A phenylalanine projects from a helix of the Dialister bacteriocin immunity protein, at the heart of a site that mixes aromatic rings with acidic side chains. This protein is our target, and the binder is a nanobody. The structures and effects described here come from a model, so they are plausible predictions that no experiment has checked.

Target sequence: MDSGMYTEREMQCVKEGMGAVRSVLSGTDTEAKRRLLFYLDWYMDPYYKQDISGIKNDLKEILEKVAVSPEEEDIIDEALHLLEGYTDPPYPILAAYWGNLSEKHKPKALYLLQGAG

Starting nanobody: QVQLVETGGGLVQPGGSLRLSCTASGFPFSLAIMNWVRQAPGKGLEWLSGIGSYGSLTYYADSVKGRFTISRDNAKNTLYLQMNSLQPDDTAVYFCARGAPRPLDLRGGYWGQGTQVTVSS

Folding the sequences together gives this model.
Amino acid sequence: MDSGMYTEREMQCVKEGMGAVRSVLSGTDTEAKRRLLFYLDWYMDPYYKQDISGIKNDLKEILEKVAVSPEEEDIIDEALHLLEGYTDPPYPILAAYWGNLSEKHKPKALYLLQGAG
Amino acid sequence: QVQLVETGGGLVQPGGSLRLSCTASGFPFSLAIMNWVRQAPGKGLEWLSGIGSYGSLTYYADSVKGRFTISRDNAKNTLYLQMNSLQPDDTAVYFCARGAPRPLDLRGGYWGQGTQVTVSS
Repeated sequence: MDSGMYTEREMQCVKEGMGAVRSVLSGTDTEAKRRLLFYLDWYMDPYYKQDISGIKNDLKEILEKVAVSPEEEDIIDEALHLLEGYTDPPYPILAAYWGNLSEKHKPKALYLLQGAG
Repeated sequence: QVQLVETGGGLVQPGGSLRLSCTASGFPFSLAIMNWVRQAPGKGLEWLSGIGSYGSLTYYADSVKGRFTISRDNAKNTLYLQMNSLQPDDTAVYFCARGAPRPLDLRGGYWGQGTQVTVSS
């Protein structure tokens, strides 16, 4: 049992692969989603020199799906933030389902869609 | 040049409160996980709290949960630690750090100088 920012489960989830990541983030355990998103916030930061080039498109797709899903506000906030900080346009899932977002989240989504530069 | 500057420490009575600040420059603060750690006299480093880069996801060590609150203002490049119900064993130098999942990466210049908190009657 780790006393740090996340448990060993998040590390193992990413090691198992993007199928496992999708399973957690599309599942029903809201705290597991929060912990995994927190871990991804670190994992995707190029400062830590993780080579994510081979999984970056999968992570982008997964985060887009989270952002347009009926999730708690903080989970949607984090998914949009990770898309902005660590991924690049285009965002086809966000573009297709943008209308599902709350009025709170639509401005960030629009910024991402317009920032396809 | 990466720089982290902690402020807000001082002498406080048991049961008192302090708010620590950490001003960051030289890196994209709004994309970085941030942490608070402390070092009590004669002890090793203790991770206290971490916060995600957006600021909505927070985690705490059991020793401070319920008493300390981490927060950030990305527009001001500033990290905060609100400390309530302080006790003598909270006496330490408090550092902010750019986050690894393990709290203790001291190399690379991503620790501030620290701010001394002393809890004493």

Numbering is sequential along each chain, with no antibody scheme. Every swap is made in the baseline, the best nanobody so far.

## Phenylalanine at 33

We begin in CDR1 with I to F at position 33, where the isoleucine rests against target F38, D41 and W42. Computed binding goes down sharply. The model finds no reliable pose, probably because the space beside those two target rings cannot hold a third.

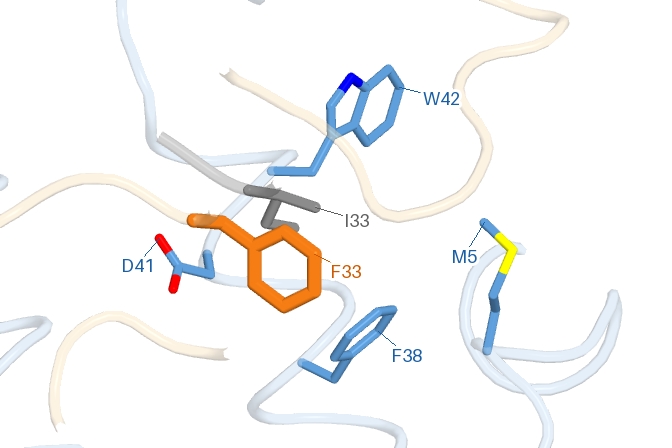
I to F at position 33, with the old side chain gray, the new one orange, and target M5, F38, D41 and W42 blue. Dashes in these pictures mark polar contacts in a single prediction; the description keeps to bonds found in a majority of the models.

## Lysine at 31

L to K at position 31 replaces a CDR1 leucine that lies against target G85 and Y86, its backbone hydrogen-bonded to Y86. The predicted effect is strongly negative. The pose becomes uncertain, perhaps because a charged amine is costly to bury there.

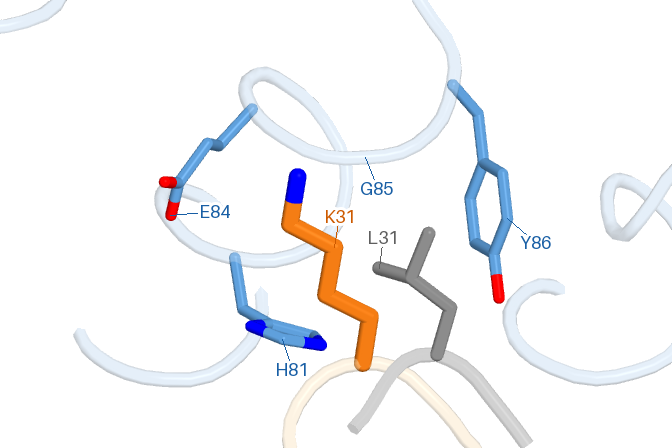
L to K at position 31, beside target H81, E84, G85 and Y86.

## Tyrosine at 51

In CDR2, I to Y at position 51 changes a residue that only grazes target F38. This mutant is a much poorer predicted binder, with no dependable placement. So slight a contact explains little; the ring may disturb the nanobody's own packing.

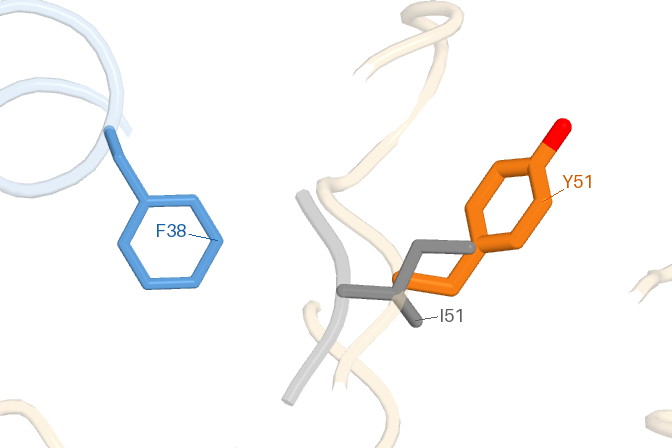
I to Y at position 51, near target F38.

## Leucine at 50

G to L at position 50 adds a side chain where a CDR2 glycine scarcely reaches target M5 and F38. The swap is predicted to impair binding severely. No convincing complex emerges, suggesting that the gap is too narrow for leucine.

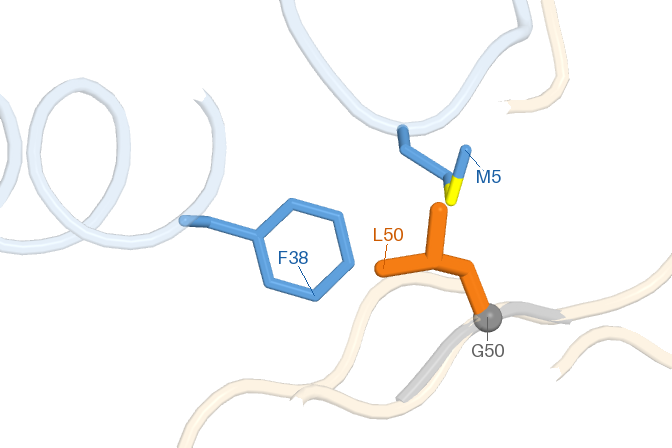
G to L at position 50, laid onto the earlier design's pose beside target M5 and F38.

## Phenylalanine at 59

Y to F at position 59 alters a CDR2 tyrosine that contacts target M5, R35 and F38 and hydrogen-bonds to the R35 backbone. Computed binding goes up, and this becomes the baseline. The ring now lies against target R34, R35 and F38. Elsewhere, binder S56 meets target D77, while binder L31 loses its packing against target Y86. Without the hydroxyl, the ring may settle well enough to outweigh the lost hydrogen bond.

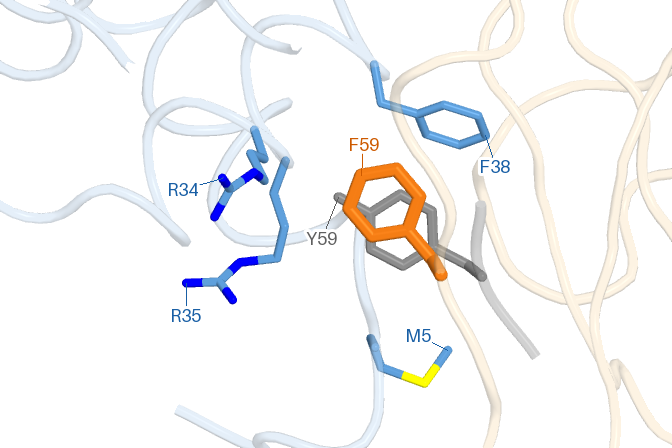
Y to F at position 59, among target M5, R34, R35 and F38.

## Leucine at 98

In CDR3, R to L at position 98 removes an arginine that forms a salt bridge with target D45, leans on Y47 and hydrogen-bonds to Y48. Computed binding falls steeply. The model cannot place the mutant reliably, and I suspect the missing charge pair.

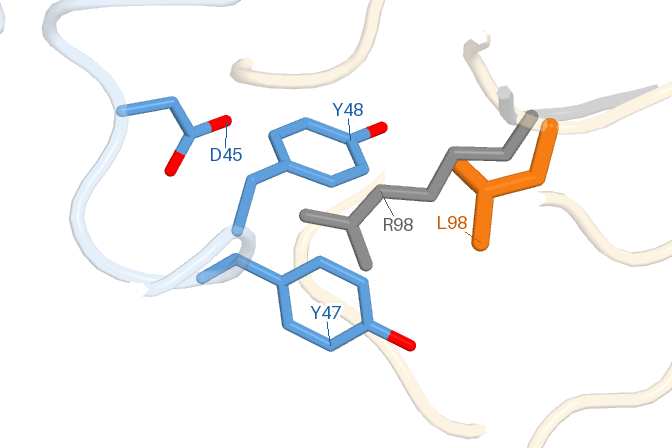
R to L at position 98, facing target D45, Y47 and Y48.

## Serine at 54

Y to S at position 54 takes away a CDR2 ring that rests on target D77 and H81. The predicted effect is positive, so the serine is carried forward. It touches target E78 and H81, hydrogen-bonding to E78 through both side chain and backbone. Binder S53 also gains a backbone hydrogen bond to target H81. A small donor seems to suit this acidic helix better than a bulky ring.

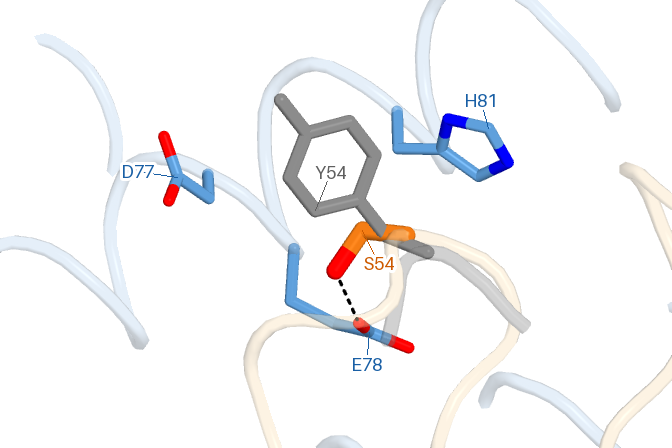
Y to S at position 54, alongside target D77, E78 and H81.

## Leucine at 32

A to L at position 32 enlarges a CDR1 alanine that just brushes target D45. The result is a far poorer predicted binder, without a trustworthy pose. Leucine may crowd the loop or push nonpolar bulk against the carboxylate.

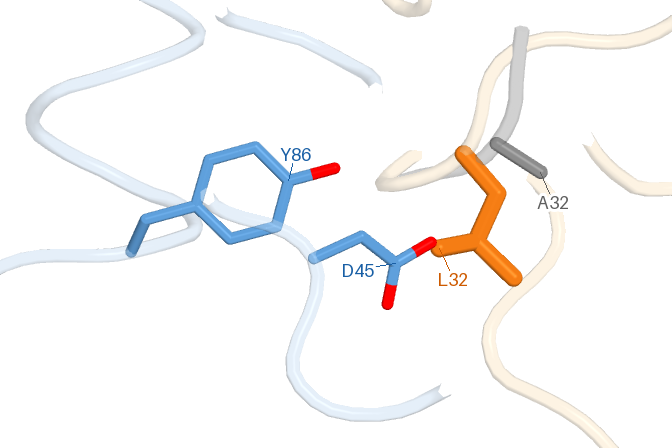
A to L at position 32, near target D45 and Y86.

## Leucine at 33

I to L at position 33 moves the branch point of the side chain nestled against target F38, D41 and W42. Computed binding goes down. Leucine keeps the first two contacts but loses W42. Together with the phenylalanine mutant, this suggests that the spot selects for shape as well as hydrophobicity.

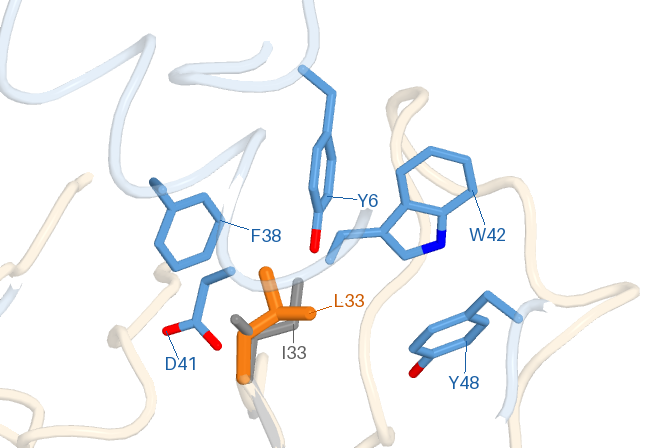
I to L at position 33, with target Y6, F38, D41, W42 and Y48.

## Serine at 52

G to S at position 52 changes a CDR2 glycine that makes only glancing contact with target F38, D41 and E78. The swap is predicted to improve binding and joins the baseline. Serine sits against F38 and hydrogen-bonds to E78, apparently filling a small gap while satisfying the acid. That seems to outweigh three losses: binder S53's backbone bond to target H81, and the packing of binder L57 and P103 against target F38 and M5, respectively.

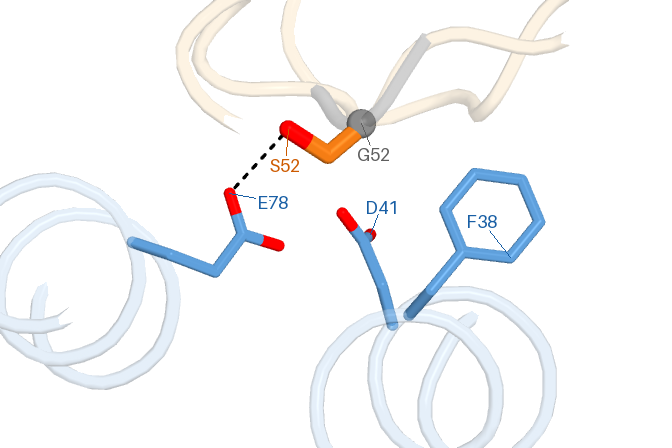
G to S at position 52, beside target F38, D41 and E78.

## Valine at 98

R to V at position 98 replaces the arginine that pairs with target D45 and lies along Y47. The predicted effect is large and negative. Valine only skims target Y48, and a new contact between binder R102 and target T7 does not compensate. Valine probably lacks both the charge and the reach.

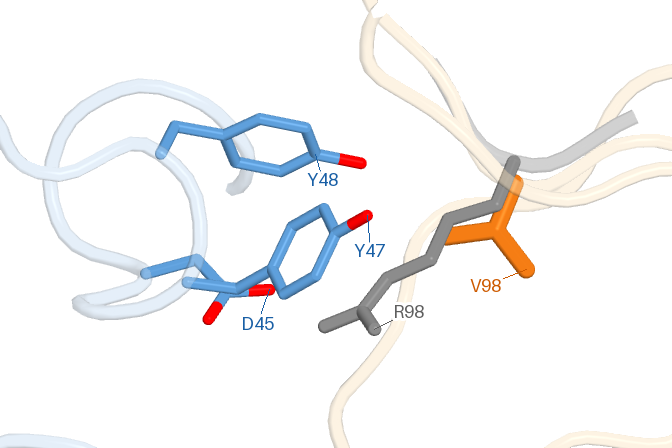
R to V at position 98, opposite target D45, Y47 and Y48.

## Tyrosine at 57

L to Y at position 57 alters a CDR2 leucine tucked among target R34, L37, D74 and E78. Computed binding drops a long way, and the pose is no longer well defined. The recess between these helices is likely too tight for tyrosine.

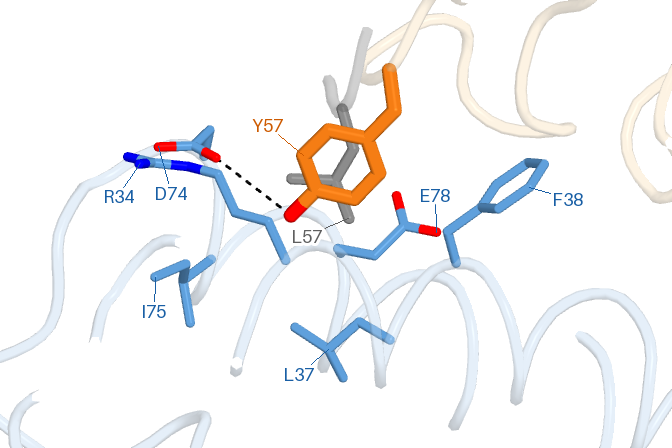
L to Y at position 57, among target R34, L37, F38, D74, I75 and E78.

## Tryptophan at 59

F to W at position 59 widens the ring that now touches target M5, R34, R35 and F38. The mutant is a poorer predicted binder. Tryptophan keeps those neighbors and adds target G4 and E31, so the contacts alone do not explain the decline; its bulk may strain the fit.

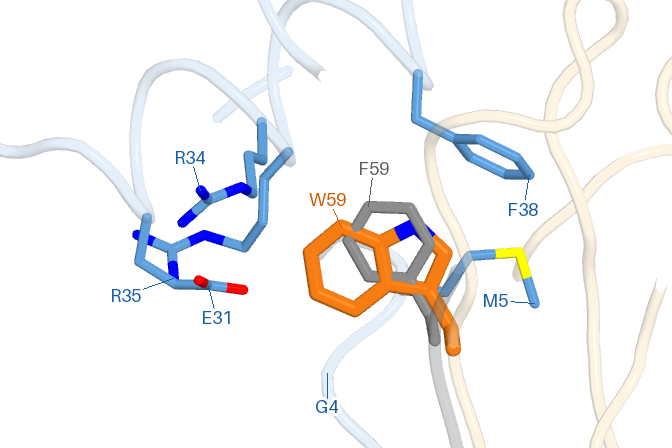
F to W at position 59, with target G4, M5, E31, R34, R35 and F38.

## Valine at 50

G to V at position 50 replaces a glycine in faint contact with target F38. The predicted effect is negative. Valine reaches target M5 and F38, and binder S53 and L57 recover their lost contacts, but binder F59 parts from target R34. As with leucine, added bulk may disturb how the surfaces meet.

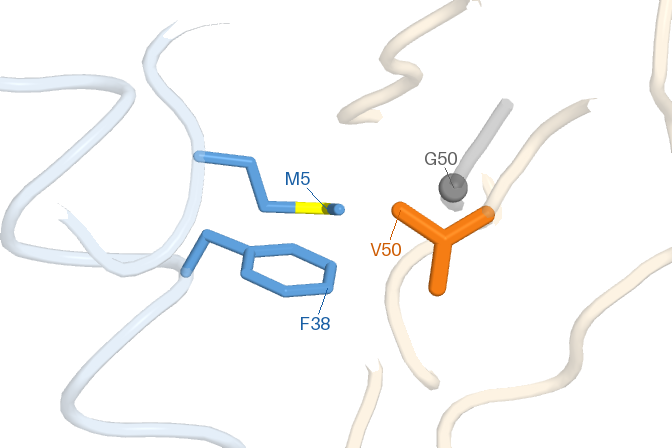
G to V at position 50, next to target M5 and F38.

## Methionine at 59

F to M at position 59 puts a flexible chain in place of the ring bordered by target M5, R34, R35 and F38. This is predicted to impair binding. Methionine retains R35 and F38 and picks up target Y6, but gives up M5 and R34. A flat, rigid ring probably covers this patch better.

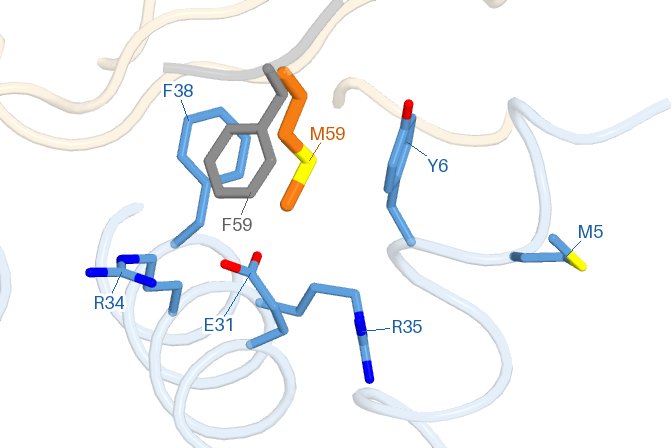
F to M at position 59, with target M5, Y6, E31, R34, R35 and F38.

## Leucine at 98 revisited

R to L at position 98 returns, now with binder S52 and S54 in place and the arginine still engaging target D45 and Y47. Computed binding goes down heavily. Leucine keeps the Y47 contact, but the salt bridge disappears, as does binder G108's backbone hydrogen bond to Y47. Nonpolar contact alone appears insufficient here.

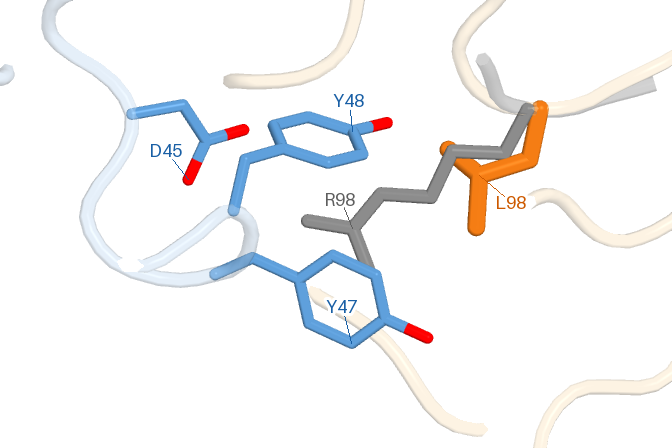
R to L at position 98 in the later baseline, with target D45, Y47 and Y48.

## Leucine at 102

R to L at position 102 removes a CDR3 charge hovering near target M1, S3, Y6 and E8. Computed binding is essentially unchanged, and the baseline keeps its arginine. Leucine merely brushes target G4 and T7, so neither residue seems to contribute much.

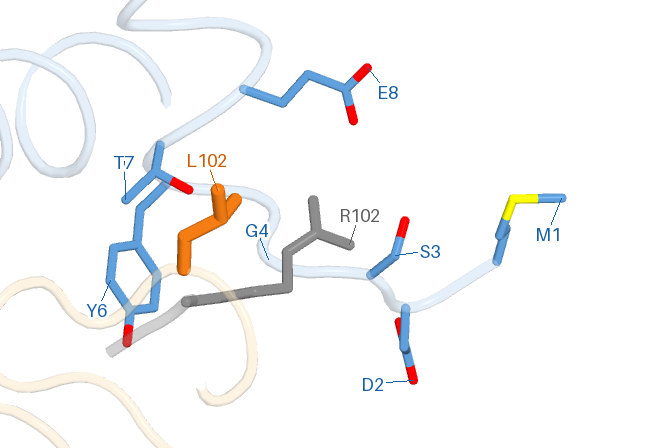
R to L at position 102, near target residues M1 through E8.

## Methionine at 100

A to M at position 100 lengthens a CDR3 alanine that touches target W42. The predicted effect is about neutral, and the alanine stays. Methionine contacts target Y6 instead, plausibly an even trade of aromatic neighbors.

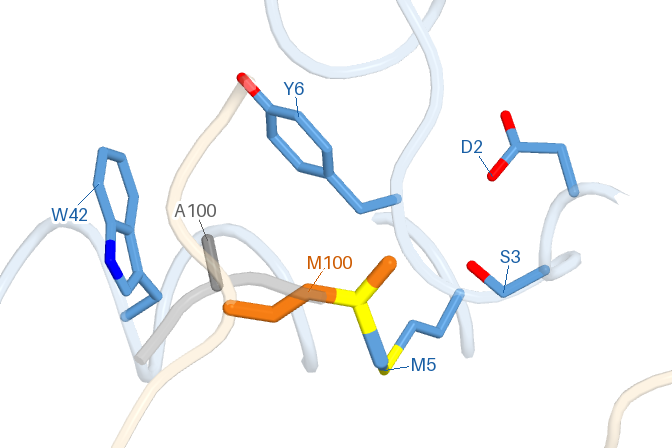
A to M at position 100, with target D2, S3, M5, Y6 and W42.

## What the predictions favor

The best design combines G to S at position 52, Y to S at position 54 and Y to F at position 59, all in CDR2. It is a far better predicted binder than the start, with a confidently modelled interface.

Final nanobody: QVQLVETGGGLVQPGGSLRLSCTASGFPFSLAIMNWVRQAPGKGLEWLSGISSSGSLTFYADSVKGRFTISRDNAKNTLYLQMNSLQPDDTAVYFCARGAPRPLDLRGGYWGQGTQVTVSS

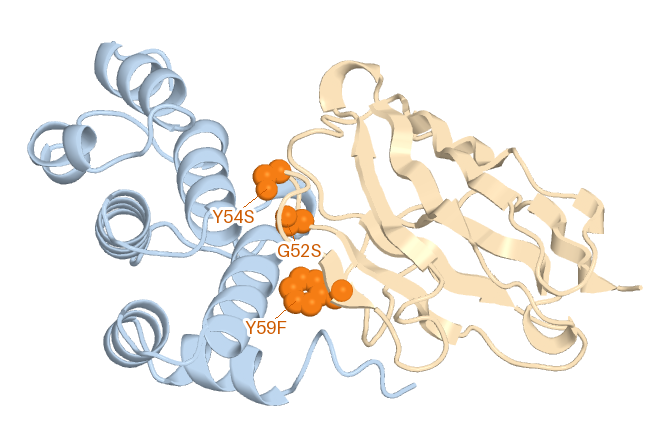
The final complex, with the target pale blue, the binder pale orange and the side chains that differ from the start as orange spheres.

The predictions favor closely fitted nonpolar side chains on the binder around target F38: isoleucine at 33, leucine nearby at 57 and phenylalanine at 59. They favor small hydrogen-bond donors at binder positions 52, 53, 54 and 56, where serines collectively engage target D41, D77, E78 and H81, although 53 and 56 are not varied here. Binder position 98 does best with arginine, pairing with target D45 and resting on Y47.

The model argues against added bulk at binder positions 32, 33, 50, 51, 57 and 59, against lysine at 31, and against aliphatic replacements at 98. Positions 100 and 102 tolerate the swaps tried. For predicted binding to this target, a side chain that fits its space and meets a suitable partner appears to matter more than one that touches additional residues.